Minibinder mutations at a tryptophan loop of a Mucilaginibacter DUF4926 protein

A tryptophan, set in a loop between two leucines and an aspartate, marked the binding site on the DUF4926 domain-containing protein from Mucilaginibacter. The design made against it was a 69-residue minibinder. Every structure and effect described here was computed, with each predicted complex judged at its interface, and none was measured.

Target sequence: MNPDELTGLTVMVHPLLWDDPAGRTGQIGVITEADRGQYDYLVRFDDKMRAHYSAGALQVLQPPEKLYELMENRATTLSPGVLNDLHTLVLLQRYGSARQFRTAFELVQQHEHLQPLATLSLEEALGEYRGCRVGR

Starting binder: MTRRYRVRAYDRGRLIYEFVAEKTERNGRADYSVSAADRAALASFGITLKPNGRLTPASRRYFFLREEI

In silico complex, binder last:
């Protein structure tokens, strides 16, 4: 994975971030610059303002293959509504536009039970998707 | 209203310190009360809180997550 793979990525500022100087917890934006060596990710929001965050301060969507795995492993313990929402998250990601990714995050925000299932921190995602791992 | 948070401080993804912050919110602005011992511990990591308990600008390698208690 290289920095160019992160530019254009839709992220959400961690909703539990303590004392965000930019005041944007829970807001959805797009990474426009990434500097892993400086631990610095520049995120642009809908008002066209930008703010810097660490990878741990940002959340990404669980990839479709992980969501499918969750749906299969938890089919008997999750409600039909949650399973339908997880499937919707898969479909939105497969279309792949920033708009669809934003819609996916908005669905997650509207359904508190989806948040721990459907998101992980960018830092965690980068640890799982380092250059020797090709997750799709 | 006054709320208490357990705050976990991370350095490049590793938990380095945990403390309690009491939030006071007035007109949409939040201030925090953090003990002197916790302020000193944070300072030993290079993390400085303002007198009102908010973070000063710091290295992007740190991030803080809250949990209401």
């Amino acid at each position: 994975m290289n920095p160019d793979e992160l530019t254009g990525l839709t992220v959400m500022v961690h909703p539990l971030l303590w004392d965000d100087p930019a005041g944007r917890t829970g807001q959805i934006g797009v990474i426009t610059e990434a500097d892993r060596g400086q631990y610095d990710y520049l995120v642009r929001f809908d008002d066209k303002m930008r703010a810097h965050y660490s990878a741990g301060a940002l959340q990404v969507l669980q990839p479709p293959e992980k969501l499918y795995e969750l749906m299969e492993n938890r089919a008997t313990t999750l409600s039909p509504g949650v399973l339908n929402d997880l499937h919707t998250l898969v479909l939105l990601q497969r279309y792949g536009s920033a708009r669809q990714f934003r819609t996916a995050f908005e669905l997650v925000q509207q359904h508190e039970h989806l948040q721990p299932l459907a998101t992980l921190s960018l830092e965690e995602a980068l640890g799982e998707y380092r250059g020797c791992r090709v997750g799709r | 209203m006054t709320r208490r948070y357990r705050v976990r401080a991370y350095d490049r993804g590793r938990l380095i310190y945990e403390f309690v912050a009491e939030k006071t919110e007035r007109n949409g602005r939040a201030d925090y009360s953090v003990s002197a011992a916790d302020r000193a511990a944070l300072a030993s990591f290079g993390i400085t809180l303002k007198p009102n308990g908010r973070l000063t600008p710091a290295s992007r390698r740190y991030f803080f997550l809250r949990e209401e208690i």

The tryptophan was the target's W18. Each variant was built on the best design so far, called the reference, and compared with it. All mutations were in the binder.

The first variant combined F19->L and Y32->I. Both original rings lay against the target's W18, and Y32 also reached its D19. In the presence of these mutations, predicted binding appeared diminished. L19 made no steady contact, I32 kept only W18, and the binder's L49 lost W18. The smaller side chains probably enclosed the indole less well.

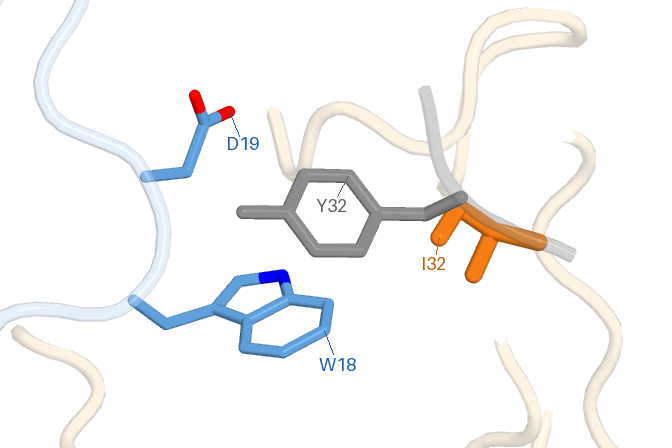
Y32->I beside target W18 and D19, with the old side chain gray, the new one orange and target residues blue. The close-ups each come from a single predicted structure, whose polar contacts are dashed; some don't hold up in repeat predictions, and the text doesn't count them.

R54->E and F63->I changed an arginine salt-bridged to target D19 and a phenylalanine resting on target G56. This variant was predicted to engage the target less strongly than the reference did. I63 still met G56, but E54 only grazed D19. Facing an aspartate with another negative charge was a likely cost, though it was not tested alone.

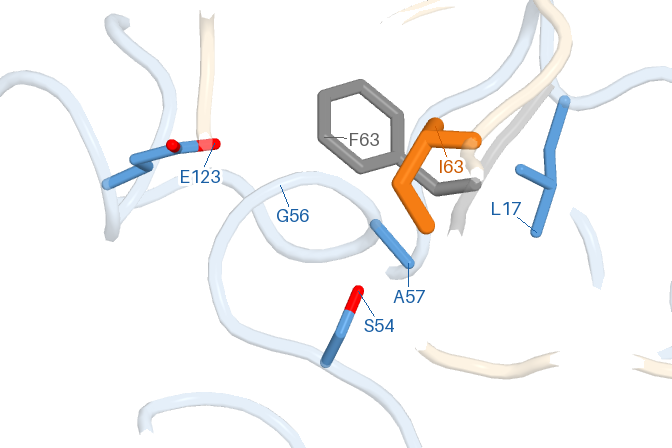
F63->I with target L17, S54, G56, A57 and E123.

F63->Y and L65->Y put tyrosines where the binder touched target G56 and target H14 and L17, respectively. Compared with the reference, they produced about equivalent predicted binding. Both kept those contacts, and Y65 added a hydrogen bond to the G56 backbone, while the binder's R66 lost one to target L16. Gains and losses may have cancelled, and the reference stayed.

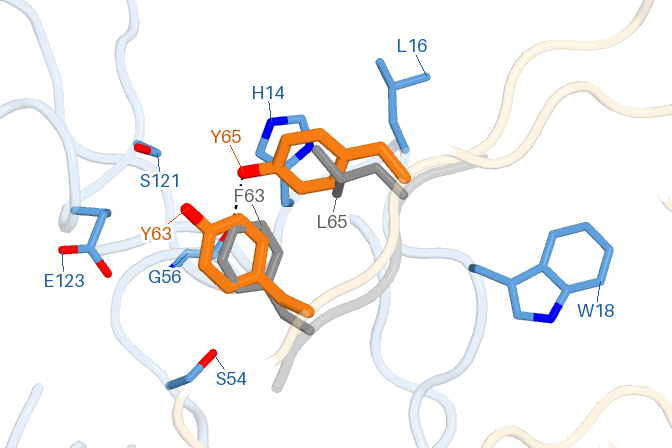
L65->Y and F63->Y with target H14, L16, W18, S54, G56, S121 and E123.

K23->E reversed a charge in the second strand, where the lysine had no steady target contact. With this mutation, modelled binding appeared enhanced, and it was carried forward. E23 made no steady contact either, and one R66 hydrogen bond to target L16 disappeared, so the contacts did not explain the gain.

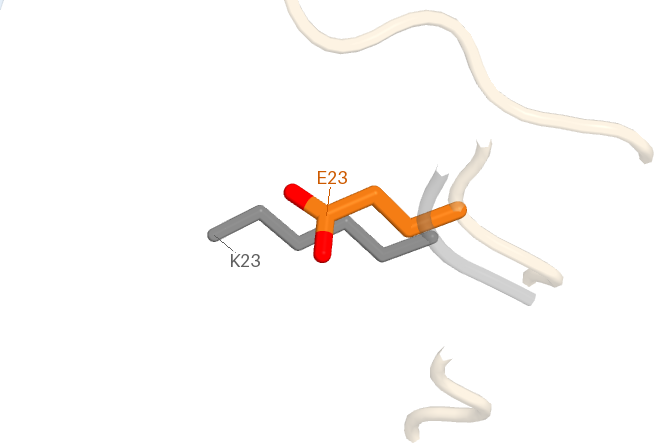
K23->E, with no target residue close enough to draw.

Y32->K and L55->F altered two residues touching target W18 and D19, with L55 also bonding to D19 through its backbone. The variant was predicted to bind less strongly than the reference. K32 gained a salt bridge to D19 and F55 kept the leucine's contacts, but the binder's R66 lost a hydrogen bond to the target's L17 backbone. The added charge pair may not have made up for a poorer fit around W18.

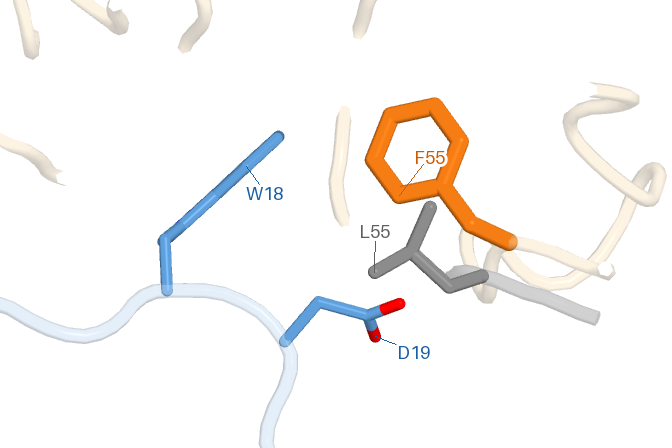
L55->F beside target W18 and D19.

L55->F was next paired with R60->K. The arginine had formed a salt bridge with target D40 and lain along Y39, H52 and Y53. Together the mutations produced looser predicted binding. K60 kept D40 and H52 but left both tyrosines, perhaps for want of arginine's broad, flat tip. The binder's F19 and F64 side chains also lost W18, so either mutation could have been responsible.

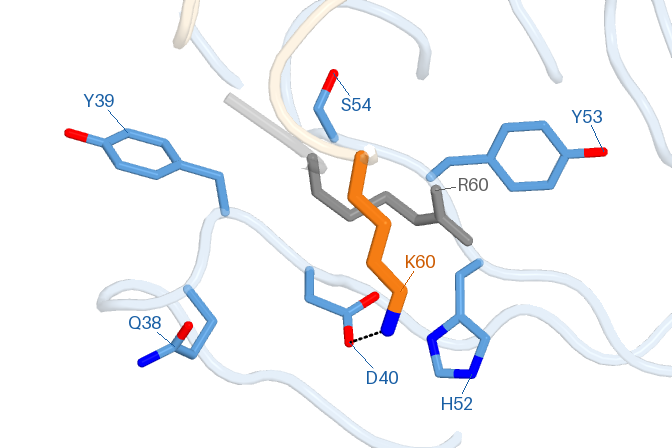
R60->K with target Q38, Y39, D40, H52, Y53 and S54.

G13->N added a side chain to a loop glycine that only brushed target E123 in the reference. Computed binding appeared diminished. N13 rested against E123 but made no hydrogen bond, so in this setting the polar amide may have gained too little to offset the loss of glycine's flexibility.

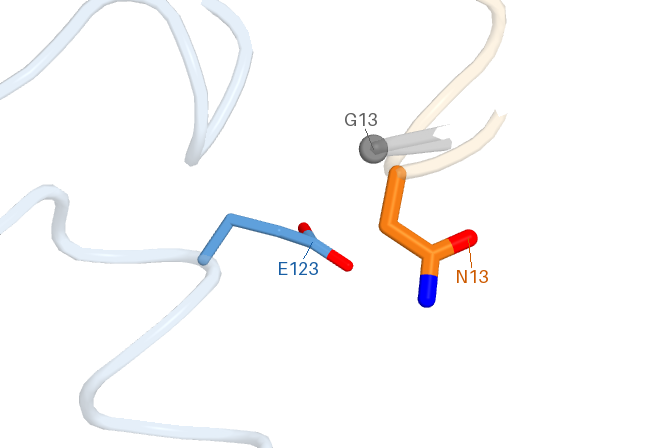
G13->N beside target E123.

F64->M changed a sixth-strand residue that met target W18 with both its side chain and a backbone-to-backbone hydrogen bond. The variant was predicted to engage the target less strongly. M64 kept both interactions, and the binder's R29 gained a salt bridge to D19, but its F19 lost W18. A flexible methionine possibly supported the pocket less well than a rigid ring.

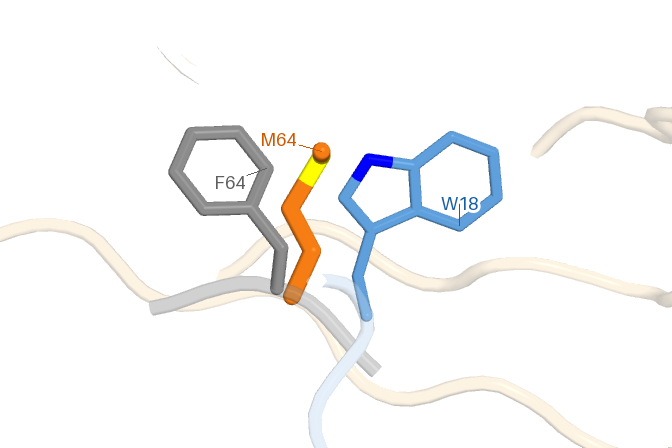
F64->M beside target W18.

A21->V enlarged an alanine lying against target W18. Compared with the reference, it produced looser modelled binding. V21 still touched the indole, and the binder's Y5 joined it, but F19 lost W18 while the Y32 and L55 side chains lost D19. The extra bulk seemed to shift the target loop in its seat.

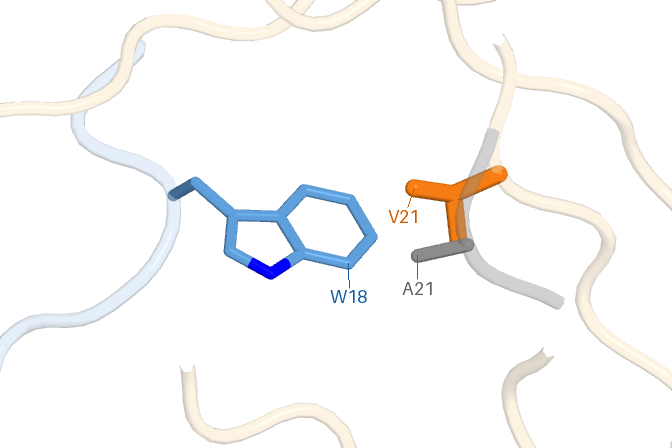
A21->V beside target W18.

R12->Y and Y62->T replaced an arginine resting on target Y39 and a tyrosine that grazed target S54. In their presence, predicted binding appeared greatly diminished. Y12 hardly reached Y39, T62 had no steady contact, and the binder's A21 lost W18. Losing the arginine's reach or the tyrosine's support of the strand could each have mattered.

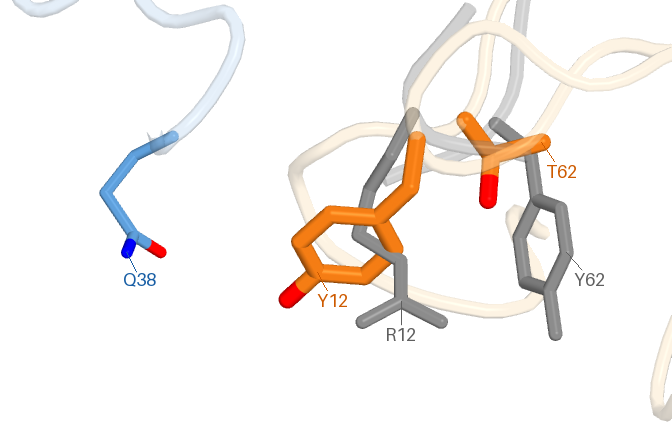
R12->Y and Y62->T with target Q38, the old binder laid onto the new pose.

G53->K and F64->D introduced charges at a glycine skimming target W18 and D19 and at the phenylalanine against W18. This variant was predicted to bind far less strongly than the reference. It could not be placed reliably on the target, so no new contacts could be read. Burying charge beside an indole would be expected to be costly.

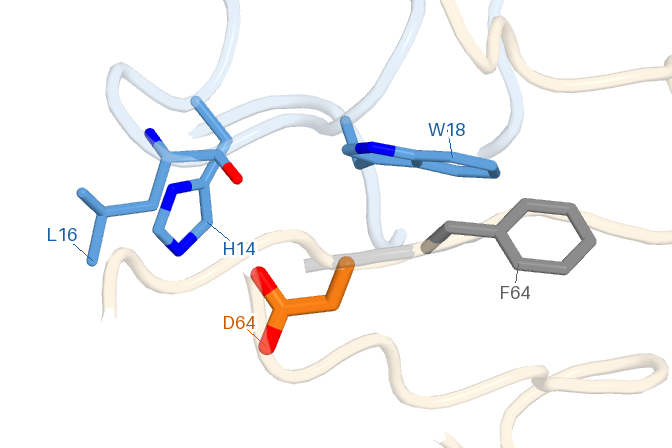
F64->D with target H14, L16 and W18, the variant laid onto the earlier design's pose.

Y32->M and L49->Y changed two more residues lining target W18, the first also touching D19. They produced far looser predicted binding. The binder's position was again uncertain. Removing a ring from one wall of the pocket and adding one to another may have spoiled its shape.

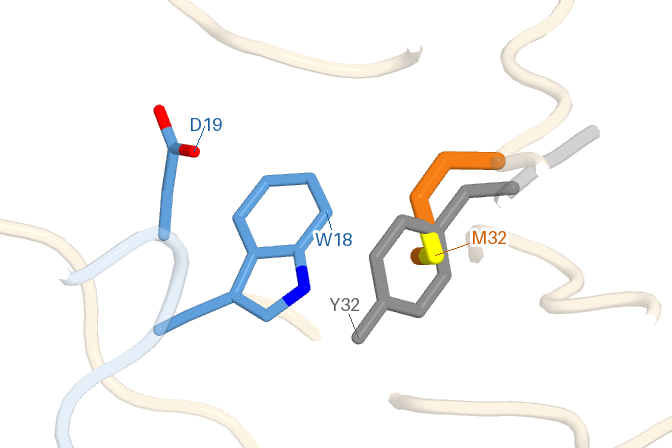
Y32->M beside target W18 and D19.

Y32->Q was combined with L55->F, again at the two positions touching both target W18 and D19. Modelled binding appeared greatly diminished. Q32 kept only W18, F55 retained the leucine's contacts, and the binder's R66 loosened its hold on target L16 and L17. A polar amide was plausibly a poor substitute for a ring here, though F55 may have contributed.

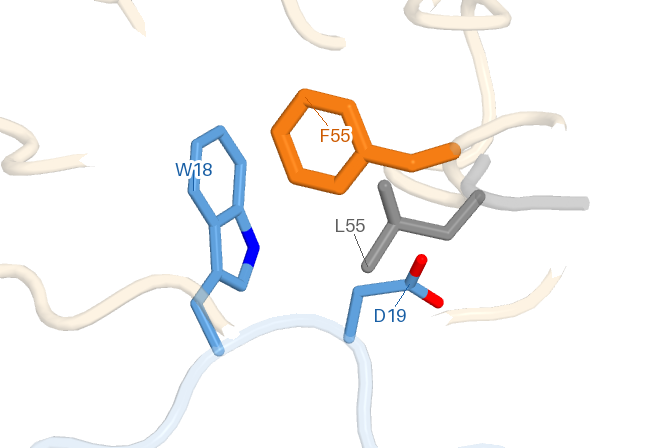
L55->F beside target W18 and D19.

L55->W, on its own, put the largest side chain in place of that leucine against target W18 and D19. The variant was predicted to engage the target far less strongly. W55 kept the same partners, but the binder's F19 and F64 side chains lost W18, and Y32 lost D19. This suggested crowding, consistent with the results for all the F55 variants.

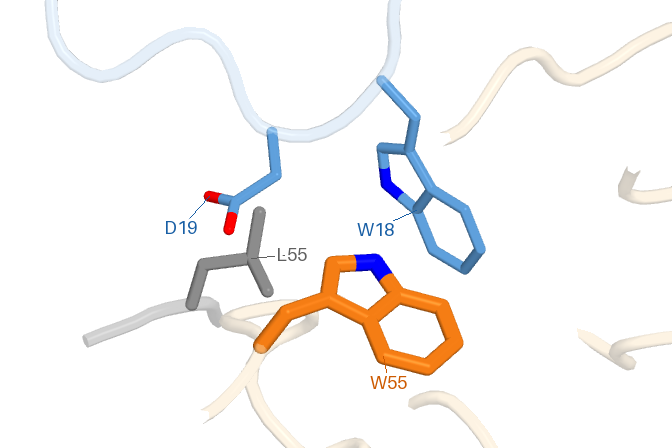
L55->W beside target W18 and D19.

G13->N returned together with R61->H, changing the glycine near target E123 and an arginine lying on target Y39. Compared with the reference, the pair produced tighter predicted binding, and both were carried forward. H61 stayed on Y39, while N13 touched E123 and now hydrogen-bonded to the backbones of target Q38, A55 and G56. The binder's F63 also spread onto target L17, S54 and A57. Since N13 alone had fared worse, the shorter histidine may have let it settle into place, although R61->H was never tested separately.

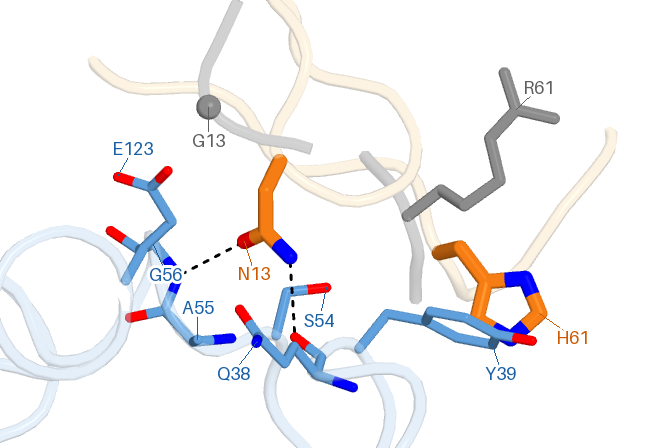
G13->N and R61->H with target Q38, Y39, S54, A55, G56 and E123.

D31->T and P57->R altered residues in the third and fifth strands, neither in steady contact with the target. In their presence, computed binding appeared enhanced, and both entered the reference. T31 made no steady contact, whereas R57 formed a salt bridge with target D19, hydrogen-bonded to its backbone and lay against P21. The arginine was the likelier source of the gain, but no variant isolated it.

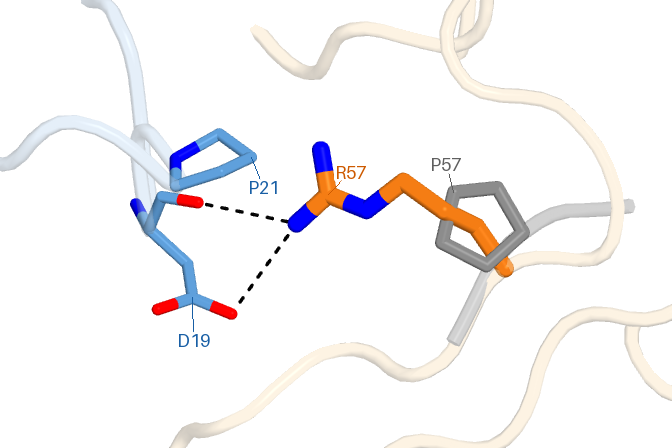
P57->R with target D19 and P21.

L49->G and E67->M changed a leucine against target W18 and a glutamate against target L16. The variant was predicted to bind far less strongly than the reference. Neither new residue held a steady contact, and the binder's N13 lost target A55, G56 and E123, although F19 and F64 regained side-chain contact with W18. Removing a pocket wall probably shifted the binder, but the two effects could not be separated.

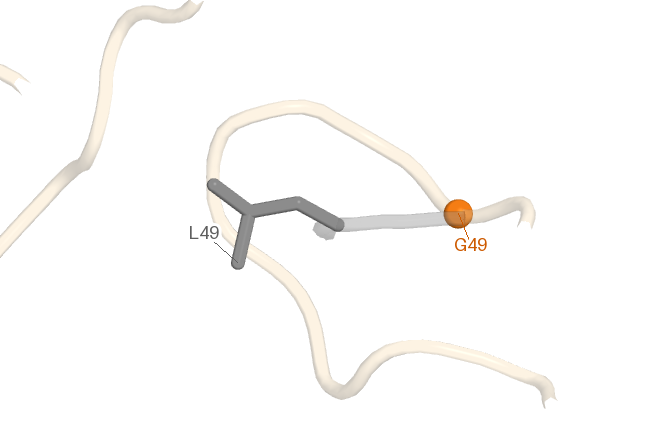
L49->G, the old binder laid onto the new pose, with no target residue close enough to draw.

The best design carried G13->N, K23->E, D31->T, P57->R and R61->H. Its predicted binding was far better than that of the starting binder, and its interface was modelled with confidence.

Final binder: MTRRYRVRAYDRNRLIYEFVAEETERNGRATYSVSAADRAALASFGITLKPNGRLTRASRHYFFLREEI

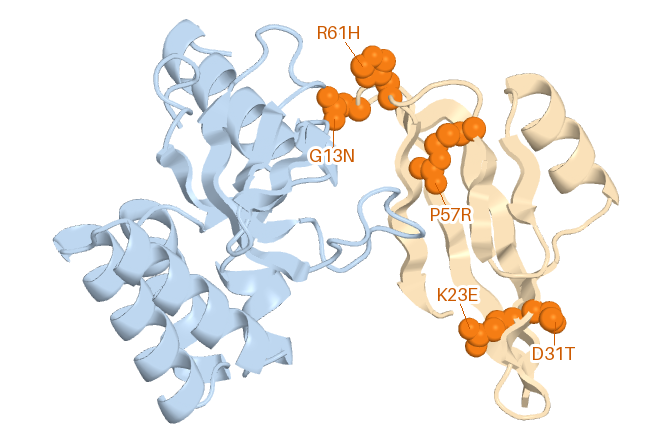
The final complex, with the target pale blue, the binder pale orange and side chains that differ from the start as orange spheres.

Overall, the predictions favored a snug, largely nonpolar pocket for target W18, built from the binder's V7, A21, Y32, L49 and L55, with R66 alongside. They preferred a small residue at 21, leucines at 49 and 55, and rings at 32 and 64. Backbone hydrogen bonds from F64 and R66 held the target's W18 and L16, while F63 and L65 covered the surface around its H14, L17 and G56 and tolerated a joint change to tyrosine.

Around that core, the predictions favored arginines at 54 and 57 for target D19 and at 60 for target D40, with R12 and H61 against target Y39. Asparagine at 13 bonded to the target backbone, but was favored only in company with H61. Designs fared worse with added bulk at 21 or 55, and in combinations that put charge into the W18 pocket, removed one of its walls or faced D19 with an acid.